Nanobody design against a DUF1127 domain-containing protein from Alphaproteobacteria

Target sequence: MTVRTETFFAGTSLGERIASFRAELAVKAAKRRVYNQTLSELQSLSSRDLNDLGMSRSMIKSVAYEAAYGK

Starting nanobody, numbered sequentially along the chain: QVQLQESGGGLVQPGGSLRLSCAASGRTGSVINSSWFRQAPGKEREFVAVAFALSGFTFYADSVQGRFTVSRDDAKNTVYLQMNSLKPEDTAVYYCAIKVRDSSGNNYEYWGQGTQVTVSS

Modelled complex:
Amino acid sequence: MTVRTETFFAGTSLGERIASFRAELAVKAAKRRVYNQTLSELQSLSSRDLNDLGMSRSMIKSVAYEAAYGK
Amino acid sequence: QVQLQESGGGLVQPGGSLRLSCAASGRTGSVINSSWFRQAPGKEREFVAVAFALSGFTFYADSVQGRFTVSRDDAKNTVYLQMNSLKPEDTAVYYCAIKVRDSSGNNYEYWGQGTQVTVSS
Repeated sequence: MTVRTETFFAGTSLGERIASFRAELAVKAAKRRVYNQTLSELQSLSSRDLNDLGMSRSMIKSVAYEAAYGK
Repeated sequence: QVQLQESGGGLVQPGGSLRLSCAASGRTGSVINSSWFRQAPGKEREFVAVAFALSGFTFYADSVQGRFTVSRDDAKNTVYLQMNSLKPEDTAVYYCAIKVRDSSGNNYEYWGQGTQVTVSS
């Protein structure tokens, strides 16, 4: 019986780590874009428009943050 | 100019579902948001849901959160309201509205005629 010790670094491990990191950066960038776009849209509305939607101007940053990052 | 036509209303039992559509025709310009409001007999019109065109952000009244979903199809100039787990309290005329910005930076609001939703056991 022949016993072989092989180290599998799934050589692709470095390539997979780079791809995973790029995917993570893309997710973060997409969330930042959602935040900025949402905030910009809410800022463009008058206070009356916001009140019609159940919002106040003082809460638009927190609303945009929740839209982009959840909860 | 811009005309909005709601459809999809009707009579449904509690716990049921309906999907409302609101098709826009005419020159809409730059749409800022699309929204749904409702008005029950003897009550003031109340906000239901809004979807923003640029970000896709959606926001809901507390009374419908988790049961209703608003969405937009920009290619068809149509906004939808999916209403699930309907309750008698949801009985109202539902109106869609869009807010648009013209080239001068002015905001305009257009309203549909409304569609009746009745939830009755």

All structures and effects on binding described here were predicted by computer, and none was measured.

Round 1. Methionine in place of the binder's Leu54, with threonine in place of Arg101, made essentially no predicted difference relative to the incumbent, the starting nanobody. In CDR2, Met54 kept the backbone hydrogen bond and contact with target Glu41 but lost Gln37. In CDR3, Thr101 gave up arginine's faint contact with target Ser44. These lost contacts apparently mattered little, and the incumbent stayed.

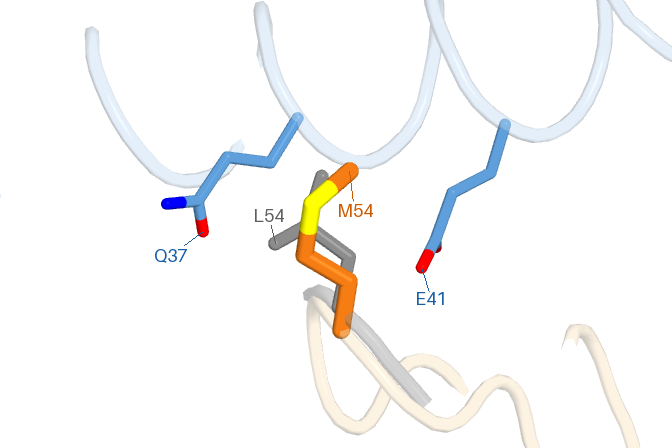
Methionine (orange) in place of Leu54 (gray), with target Gln37 and Glu41 (blue). In every panel, a dashed line is a polar contact in that particular model; the description keeps to bonds found in a majority of the models.

Round 2. There was reason to expect that tyrosine in place of Phe52, proline in place of Leu54 and lysine in place of Arg101 would make binding much weaker. The variant could not be placed reliably on the target and was dropped. The binder's Phe52 had lain against target Glu41, Leu42 and Leu45, a largely oily site that may not accommodate a hydroxyl. Proline also lacks a backbone amide hydrogen, which could have cost the bond from binder position 54 to Glu41.

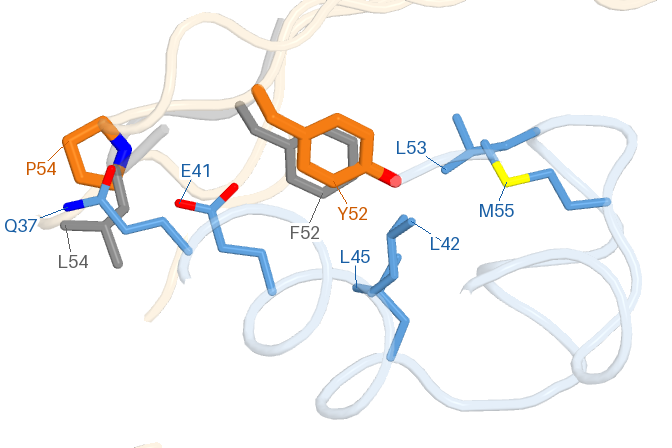
Tyrosine in place of Phe52 and proline in place of Leu54, with target Gln37, Glu41, Leu42 and Leu45.

Round 3. In silico, serine in place of Phe52 and threonine in place of Phe59 sharply lowered affinity. No dependable complex emerged, and the incumbent stood. These CDR2 rings had covered target Leu42 and Leu45, and target Met55, respectively. Small polar side chains probably left too much of that hydrophobic surface bare.

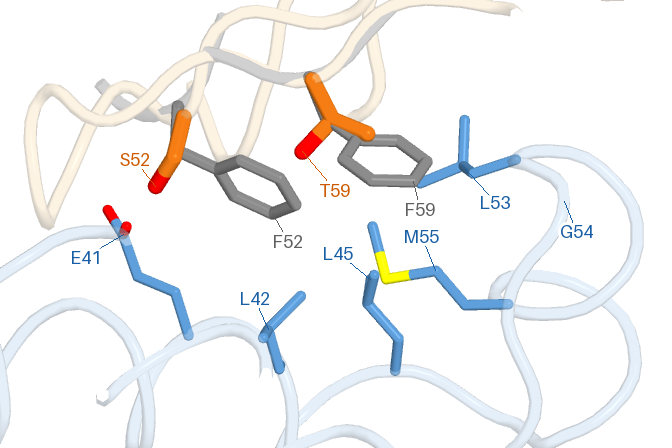
Serine in place of Phe52 and threonine in place of Phe59, laid onto the earlier pose by target Leu42, Leu45 and Met55.

Round 4. As a result of tyrosine in place of both Leu54 and Phe59, predicted affinity was gained, and the variant became the incumbent. The binder's Tyr54 retained leucine's contacts with target Gln37 and Glu41, including the backbone hydrogen bond. Tyr59 stayed on target Met55 and also reached Val63, while the binder's Lys99 lost touch with target Leu45. Wider hydrophobic coverage may have helped, though neither tyrosine was tested alone.

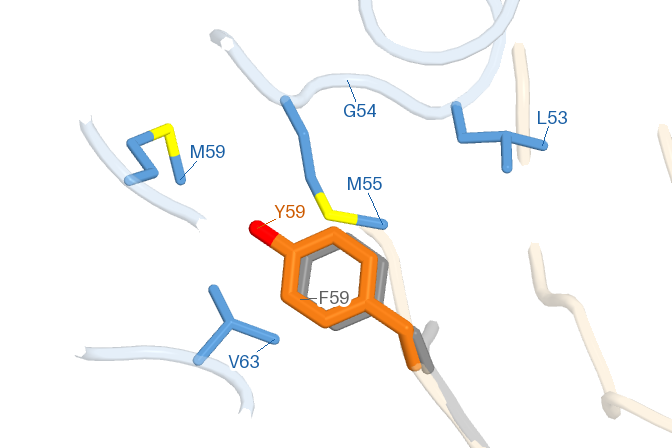
Tyrosine in place of Phe59, with target Leu53, Met55 and Val63.

Round 5. The change was tryptophan in place of Ser55 and glutamine in place of Phe57, and the modelled hold on the target was far looser. The variant found no credible binding position and was set aside. The binder's Ser55 had hydrogen-bonded to target Glu41, where an indole may have been too bulky. Glutamine was probably a poor substitute for the ring that had covered target Thr38, Leu42, Val63 and Ala67.

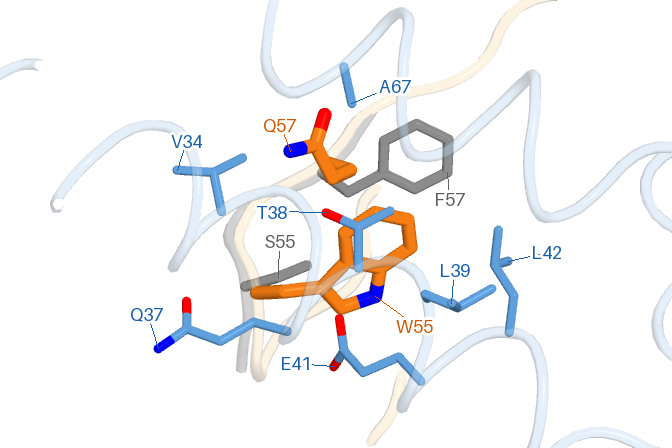
Tryptophan in place of Ser55 and glutamine in place of Phe57, laid onto the earlier pose by target Thr38, Glu41, Leu42 and Ala67.

Round 6. Tyrosine in place of Asn33, with glycine in place of Tyr59, was a predicted improvement and became the incumbent. In CDR1, Asn33 had only grazed target Leu53, whereas Tyr33 lay against both Leu45 and Leu53. Gly59 surrendered target Met55 and Val63, and the nanobody shifted. Its Ile32 gained target Glu41, framework Phe37 gained Asp52, and Tyr54 gained Val34. Its Phe52 left Glu41 and Leu45, and Tyr54 lost the backbone bond to Glu41. The new ring plausibly supplied a hydrophobic anchor, with glycine perhaps allowing room to resettle.

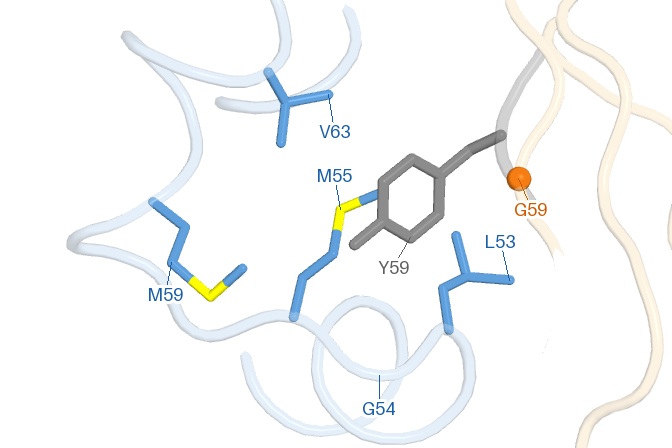
Glycine in place of Tyr59, with target Leu53, Met55 and Val63.

Round 7. With asparagine in place of Tyr33 and leucine in place of Tyr54, binding was expected to be much weaker. No trustworthy complex formed, so both tyrosines stayed. They had covered target Leu45 and Leu53, and Val34 and Gln37, respectively. This variant differed from the starting nanobody only by Gly59, which suggests that the glycine was a liability without the new rings.

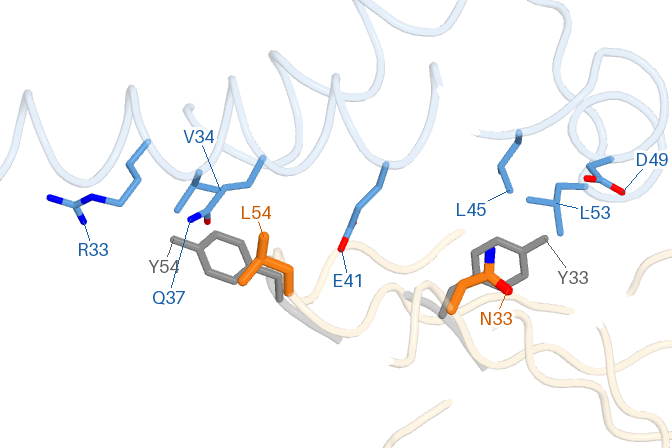
Asparagine in place of Tyr33 and leucine in place of Tyr54, with target Val34, Gln37, Leu45 and Leu53.

Round 8. In silico, tyrosine in place of Phe52, histidine in place of Ser55 and arginine in place of Lys99 greatly reduced affinity. The binding position became uncertain, and the incumbent remained. The binder's Phe52 had rested on target Leu42, and Ser55 had skimmed Val34, Thr38 and Ala67. Its Lys99 had lain along target Leu45 and formed a salt bridge with Asp49. Arginine preserved that charge, so added bulk or polarity at any of these positions was a likelier cause.

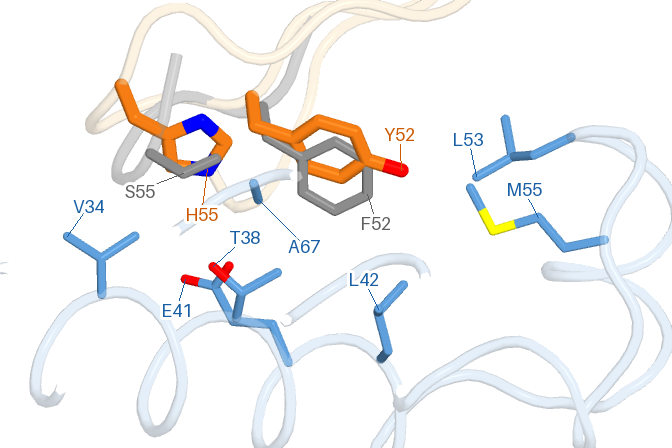
Tyrosine in place of Phe52 and histidine in place of Ser55, laid onto the earlier pose by target Val34, Thr38, Leu42 and Ala67.

Round 9. As a result of asparagine in place of Tyr54, phenylalanine in place of Ser55 and threonine in place of Arg101, much predicted affinity was lost. Asn54 traded target Val34 and Gln37 for a hydrogen bond to Glu41, Phe55 met Thr38 and Glu41, and the binder's Phe52 gained Leu45 and Leu53. However, the binder's residues 101 and 107 lost their hydrogen bonds to target Ser44, Phe57 left Glu66, and Lys99 left Leu45. The new contacts apparently did not compensate, and the variant was discarded.

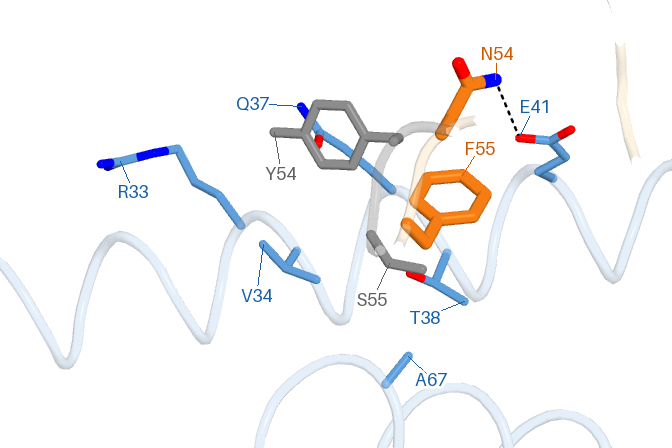
Asparagine in place of Tyr54 and phenylalanine in place of Ser55, with target Val34, Gln37, Thr38 and Glu41.

Round 10. The change was leucine in place of both Ile32 and Phe57, and the computed hold was far looser. Leu32 left target Glu41 and only brushed Leu45. Leu57 kept target Val63 and Ala67 but no longer reached Glu66, suggesting that this helix needed a broader side chain. The binder's Lys99 also lost target Leu45, and Asn107 lost its bond to Ser44. Neither mutation was kept.

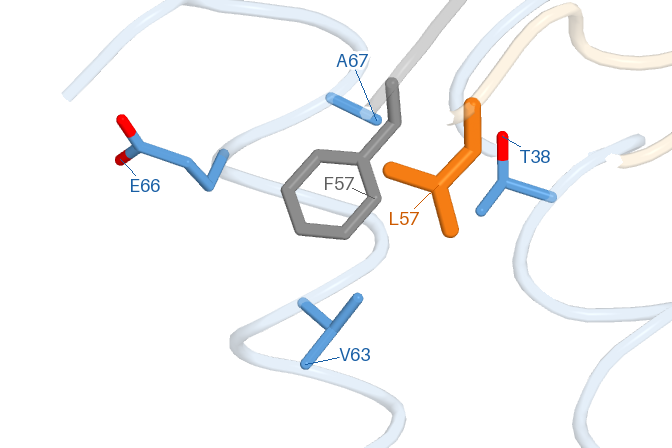
Leucine in place of Phe57, with target Val63, Glu66 and Ala67.

Round 11. Asparagine in place of Tyr33, with serine in place of Tyr54, was a large predicted regression from the incumbent, which stayed. As in round 7, removing both rings left no reliable complex. Short polar side chains presumably could not cover target Leu45 and Leu53 on one side or Val34 and Gln37 on the other.

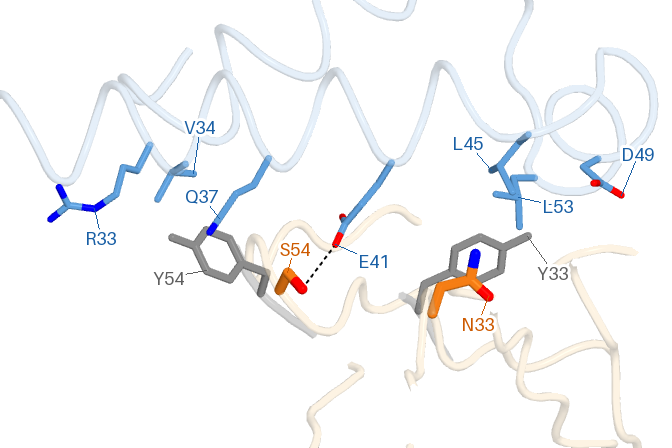
Asparagine in place of Tyr33 and serine in place of Tyr54, with target Val34, Gln37, Leu45 and Leu53.

Round 12. There was reason to expect that leucine in place of Ile32, tryptophan in place of Phe57 and lysine in place of Arg101 would make binding stronger. All were carried into the new incumbent. Trp57 kept target Val63, Glu66 and Ala67, added Met55, and hydrogen-bonded to Glu66, as an indole can and a phenyl ring cannot. Leu32 stayed on target Glu41, while Lys101 reduced a hydrogen bond with Ser44 to a light touch. The binder's Phe52 gained target Met55, and its Glu109 no longer sat near the like charge of target Asp49. Since Leu32 had also appeared in round 10, the difference between those variants lay in positions 57 and 101, with tryptophan the more persuasive explanation.

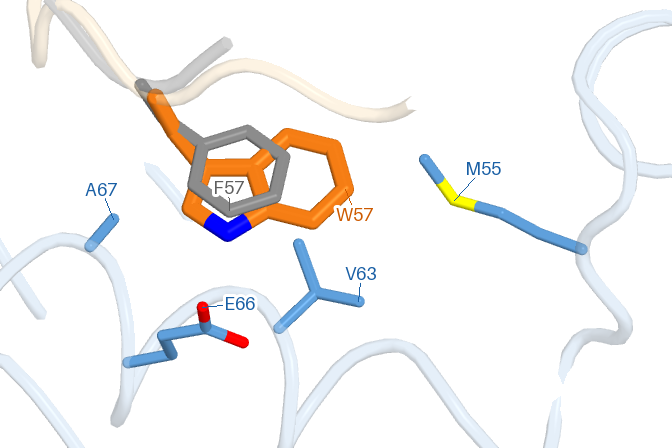
Tryptophan in place of Phe57, with target Met55, Val63, Glu66 and Ala67.

Round 13. In silico, tyrosine in place of Gly59 and arginine in place of Lys101 lowered affinity, and neither was adopted. Tyr59 merely skirted target Leu53 and Gly54, without recovering its former contacts, and Arg101 lightly touched Ser40 and Ser44. The binder's Trp57 lost its bond to target Glu66, and its Glu109 again approached target Asp49. That repulsion and the lost bond could account for the decline.

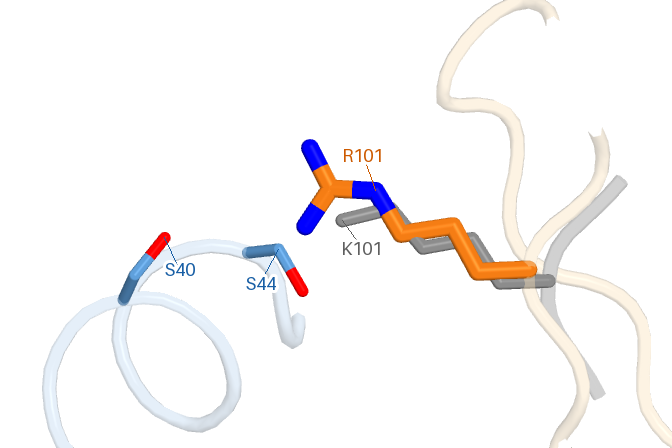
Arginine in place of Lys101, with target Ser40 and Ser44.

Round 14. As a result of leucine in place of Ser35, tryptophan in place of Tyr54 and glycine in place of Ser55, predicted affinity fell steeply. The variant had no convincing placement and was dropped. Both binder serines had made only marginal contacts, Ser35 with target Leu53 and Ser55 with Val34, Thr38 and Ala67. Tryptophan remained aromatic like the tyrosine against target Val34 and Gln37, so the contacts did not explain the size of the loss.

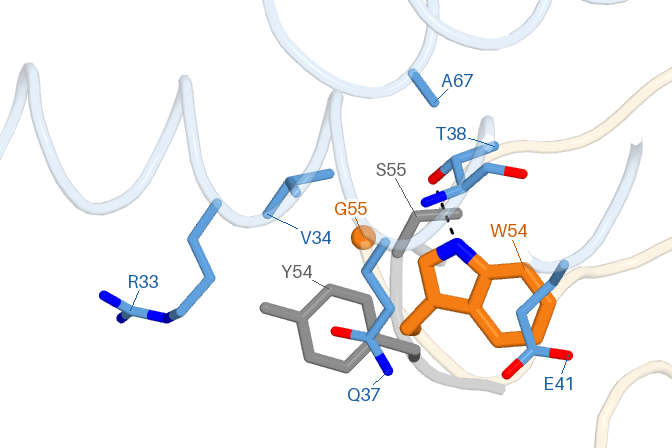
Tryptophan in place of Tyr54 and glycine in place of Ser55, with target Val34, Gln37, Thr38 and Ala67.

Round 15. The change was glutamate in place of Trp57 and lysine in place of Asn107, and the predicted hold was far looser. No complex could be modelled with confidence, and the incumbent stood. Glutamate would have put a negative charge beside target Glu66 while uncovering Met55, Val63 and Ala67. Lysine may also have broken the hydrogen bond from the binder's CDR3 to the backbone of target Ser44.

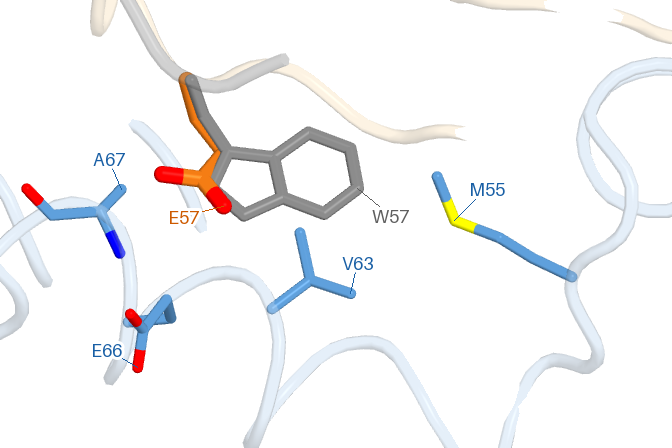
Glutamate in place of Trp57, with target Met55, Val63, Glu66 and Ala67.

Round 16. Phenylalanine in place of Tyr33, with arginine in place of Tyr54, was a marked predicted regression and was not kept. Phe33 still covered target Leu45 and Leu53, whereas Arg54 held Gln37 but lost Val34. The binder's Leu32 also left target Glu41, Phe52 left Met55, and Asn107 lost its bond to Ser44. The contacts pointed more toward arginine, although the missing hydroxyl at position 33 could not be excluded.

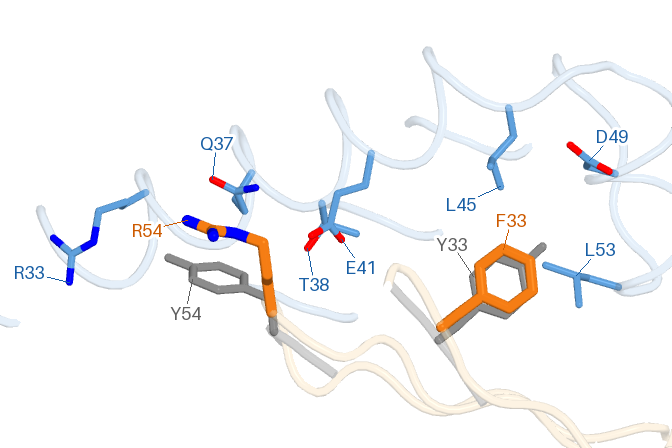
Phenylalanine in place of Tyr33 and arginine in place of Tyr54, with target Gln37, Leu45 and Leu53.

Round 17. With isoleucine in place of Tyr33, arginine in place of Ser35 and serine in place of Tyr54, binding was expected to be much weaker. The variant lacked a dependable position and was discarded. It removed the rings over target Leu45 and Leu53 and over Val34 and Gln37, and it introduced a long, charged side chain near Leu53. Any of these could have disrupted the hydrophobic contact.

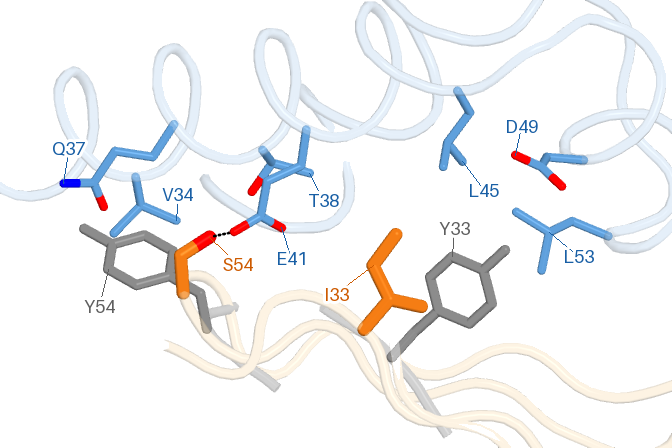
Isoleucine in place of Tyr33 and serine in place of Tyr54, with target Val34, Gln37, Leu45 and Leu53.

Round 18. In silico, tryptophan in place of Leu32 and phenylalanine in place of Trp57 cut affinity substantially, leaving the incumbent unchanged. Trp32 hydrogen-bonded to target Glu41 and met Ser44 and Leu45. The binder's Ser55 gained a backbone bond to Glu41, and its Phe52 exchanged target Met55 for Leu45 and Leu53. Phe57 kept target Val63 and Ala67 and gained Thr38 but lost Met55 and Glu66, while the binder's Tyr54 came away from Val34 and Gln37. As in round 9, new bonds to Glu41 seemed not to repay the contacts lost elsewhere.

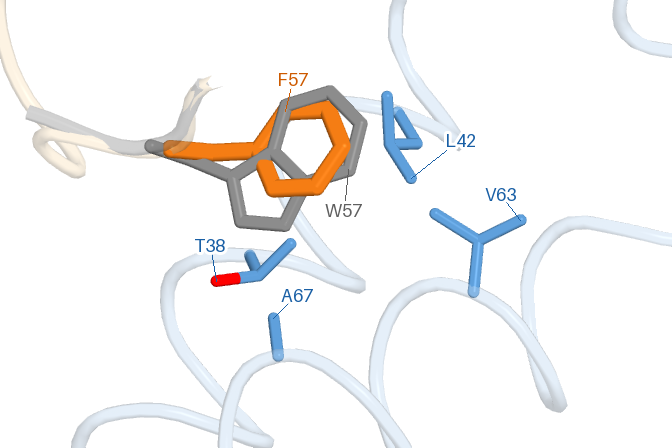
Phenylalanine in place of Trp57, with the old binder laid onto the new pose by target Thr38, Leu42, Val63 and Ala67.

Round 19. As a result of isoleucine in place of Tyr33, glycine in place of Lys101 and leucine in place of Asn107, much computed affinity was lost. No credible complex remained, and the mutations were dropped. Isoleucine may have been too short to span target Leu45 and Leu53. Leucine could not reproduce asparagine's side-chain hydrogen bonding near target Ser44, and glycine may have loosened CDR3.

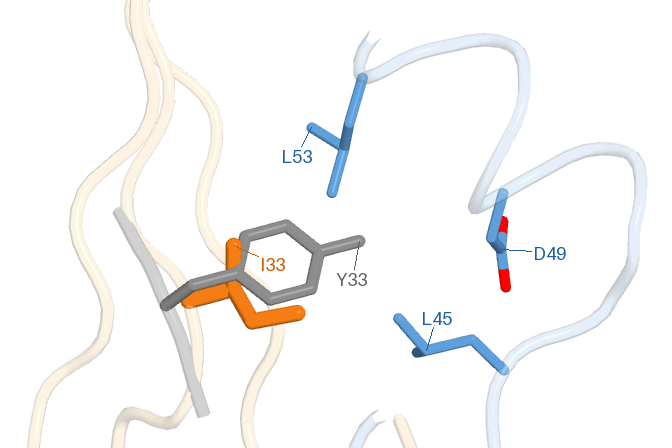
Isoleucine in place of Tyr33, laid onto the earlier pose by target Leu45, Asp49 and Leu53.

The best design overall was the incumbent from round 12, which differed from the start by Leu32, Tyr33, Tyr54, Trp57, Gly59 and Lys101. It was predicted to bind far better than the starting nanobody, with moderate confidence in the modelled interface.

Final sequence: QVQLQESGGGLVQPGGSLRLSCAASGRTGSVLYSSWFRQAPGKEREFVAVAFAYSGWTGYADSVQGRFTVSRDDAKNTVYLQMNSLKPEDTAVYYCAIKVKDSSGNNYEYWGQGTQVTVSS

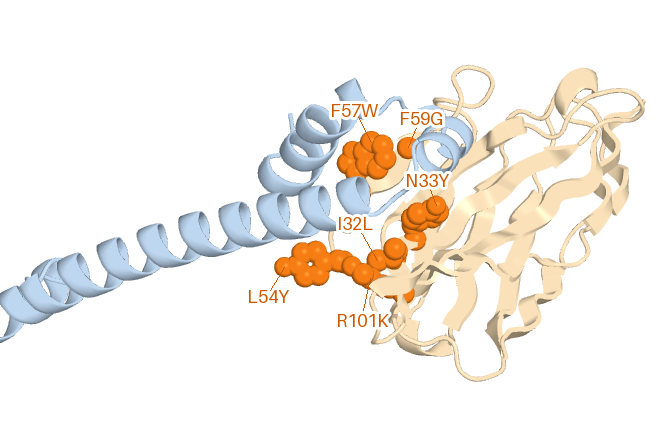
The final complex, with the target pale blue, the binder pale orange and the side chains that differ from the start as orange spheres.

The predictions favored broad aromatic coverage of this target's hydrophobic surface, though mutations always came in groups and single preferences remain inferences. They favored tyrosine at binder position 33 over target Leu45 and Leu53, with the binder's Phe47 and Val50 also on Leu53 and its Phe37 beside Asp52. In CDR2 they favored Phe52 on target Leu42 and Met55, Tyr54 on Val34 and Gln37, and Trp57 across Met55, Val63 and Ala67 with a hydrogen bond to Glu66. Around these rings, the preferred binder had a medium aliphatic residue at 32 against target Glu41, Lys99 paired with Asp49, and Asn107 bonded to the backbone of Ser44. It kept serine at 35 and 55, and Gly59 was favored only alongside the added tyrosines.

The predictions disfavored variants with smaller or charged replacements for the anchoring rings, tyrosine at binder position 52, or bulk at 35 and 55. They also argued against negative charge near target Asp49 or Glu66, and against gaining hydrogen bonds to Glu41 at the expense of aromatic contacts.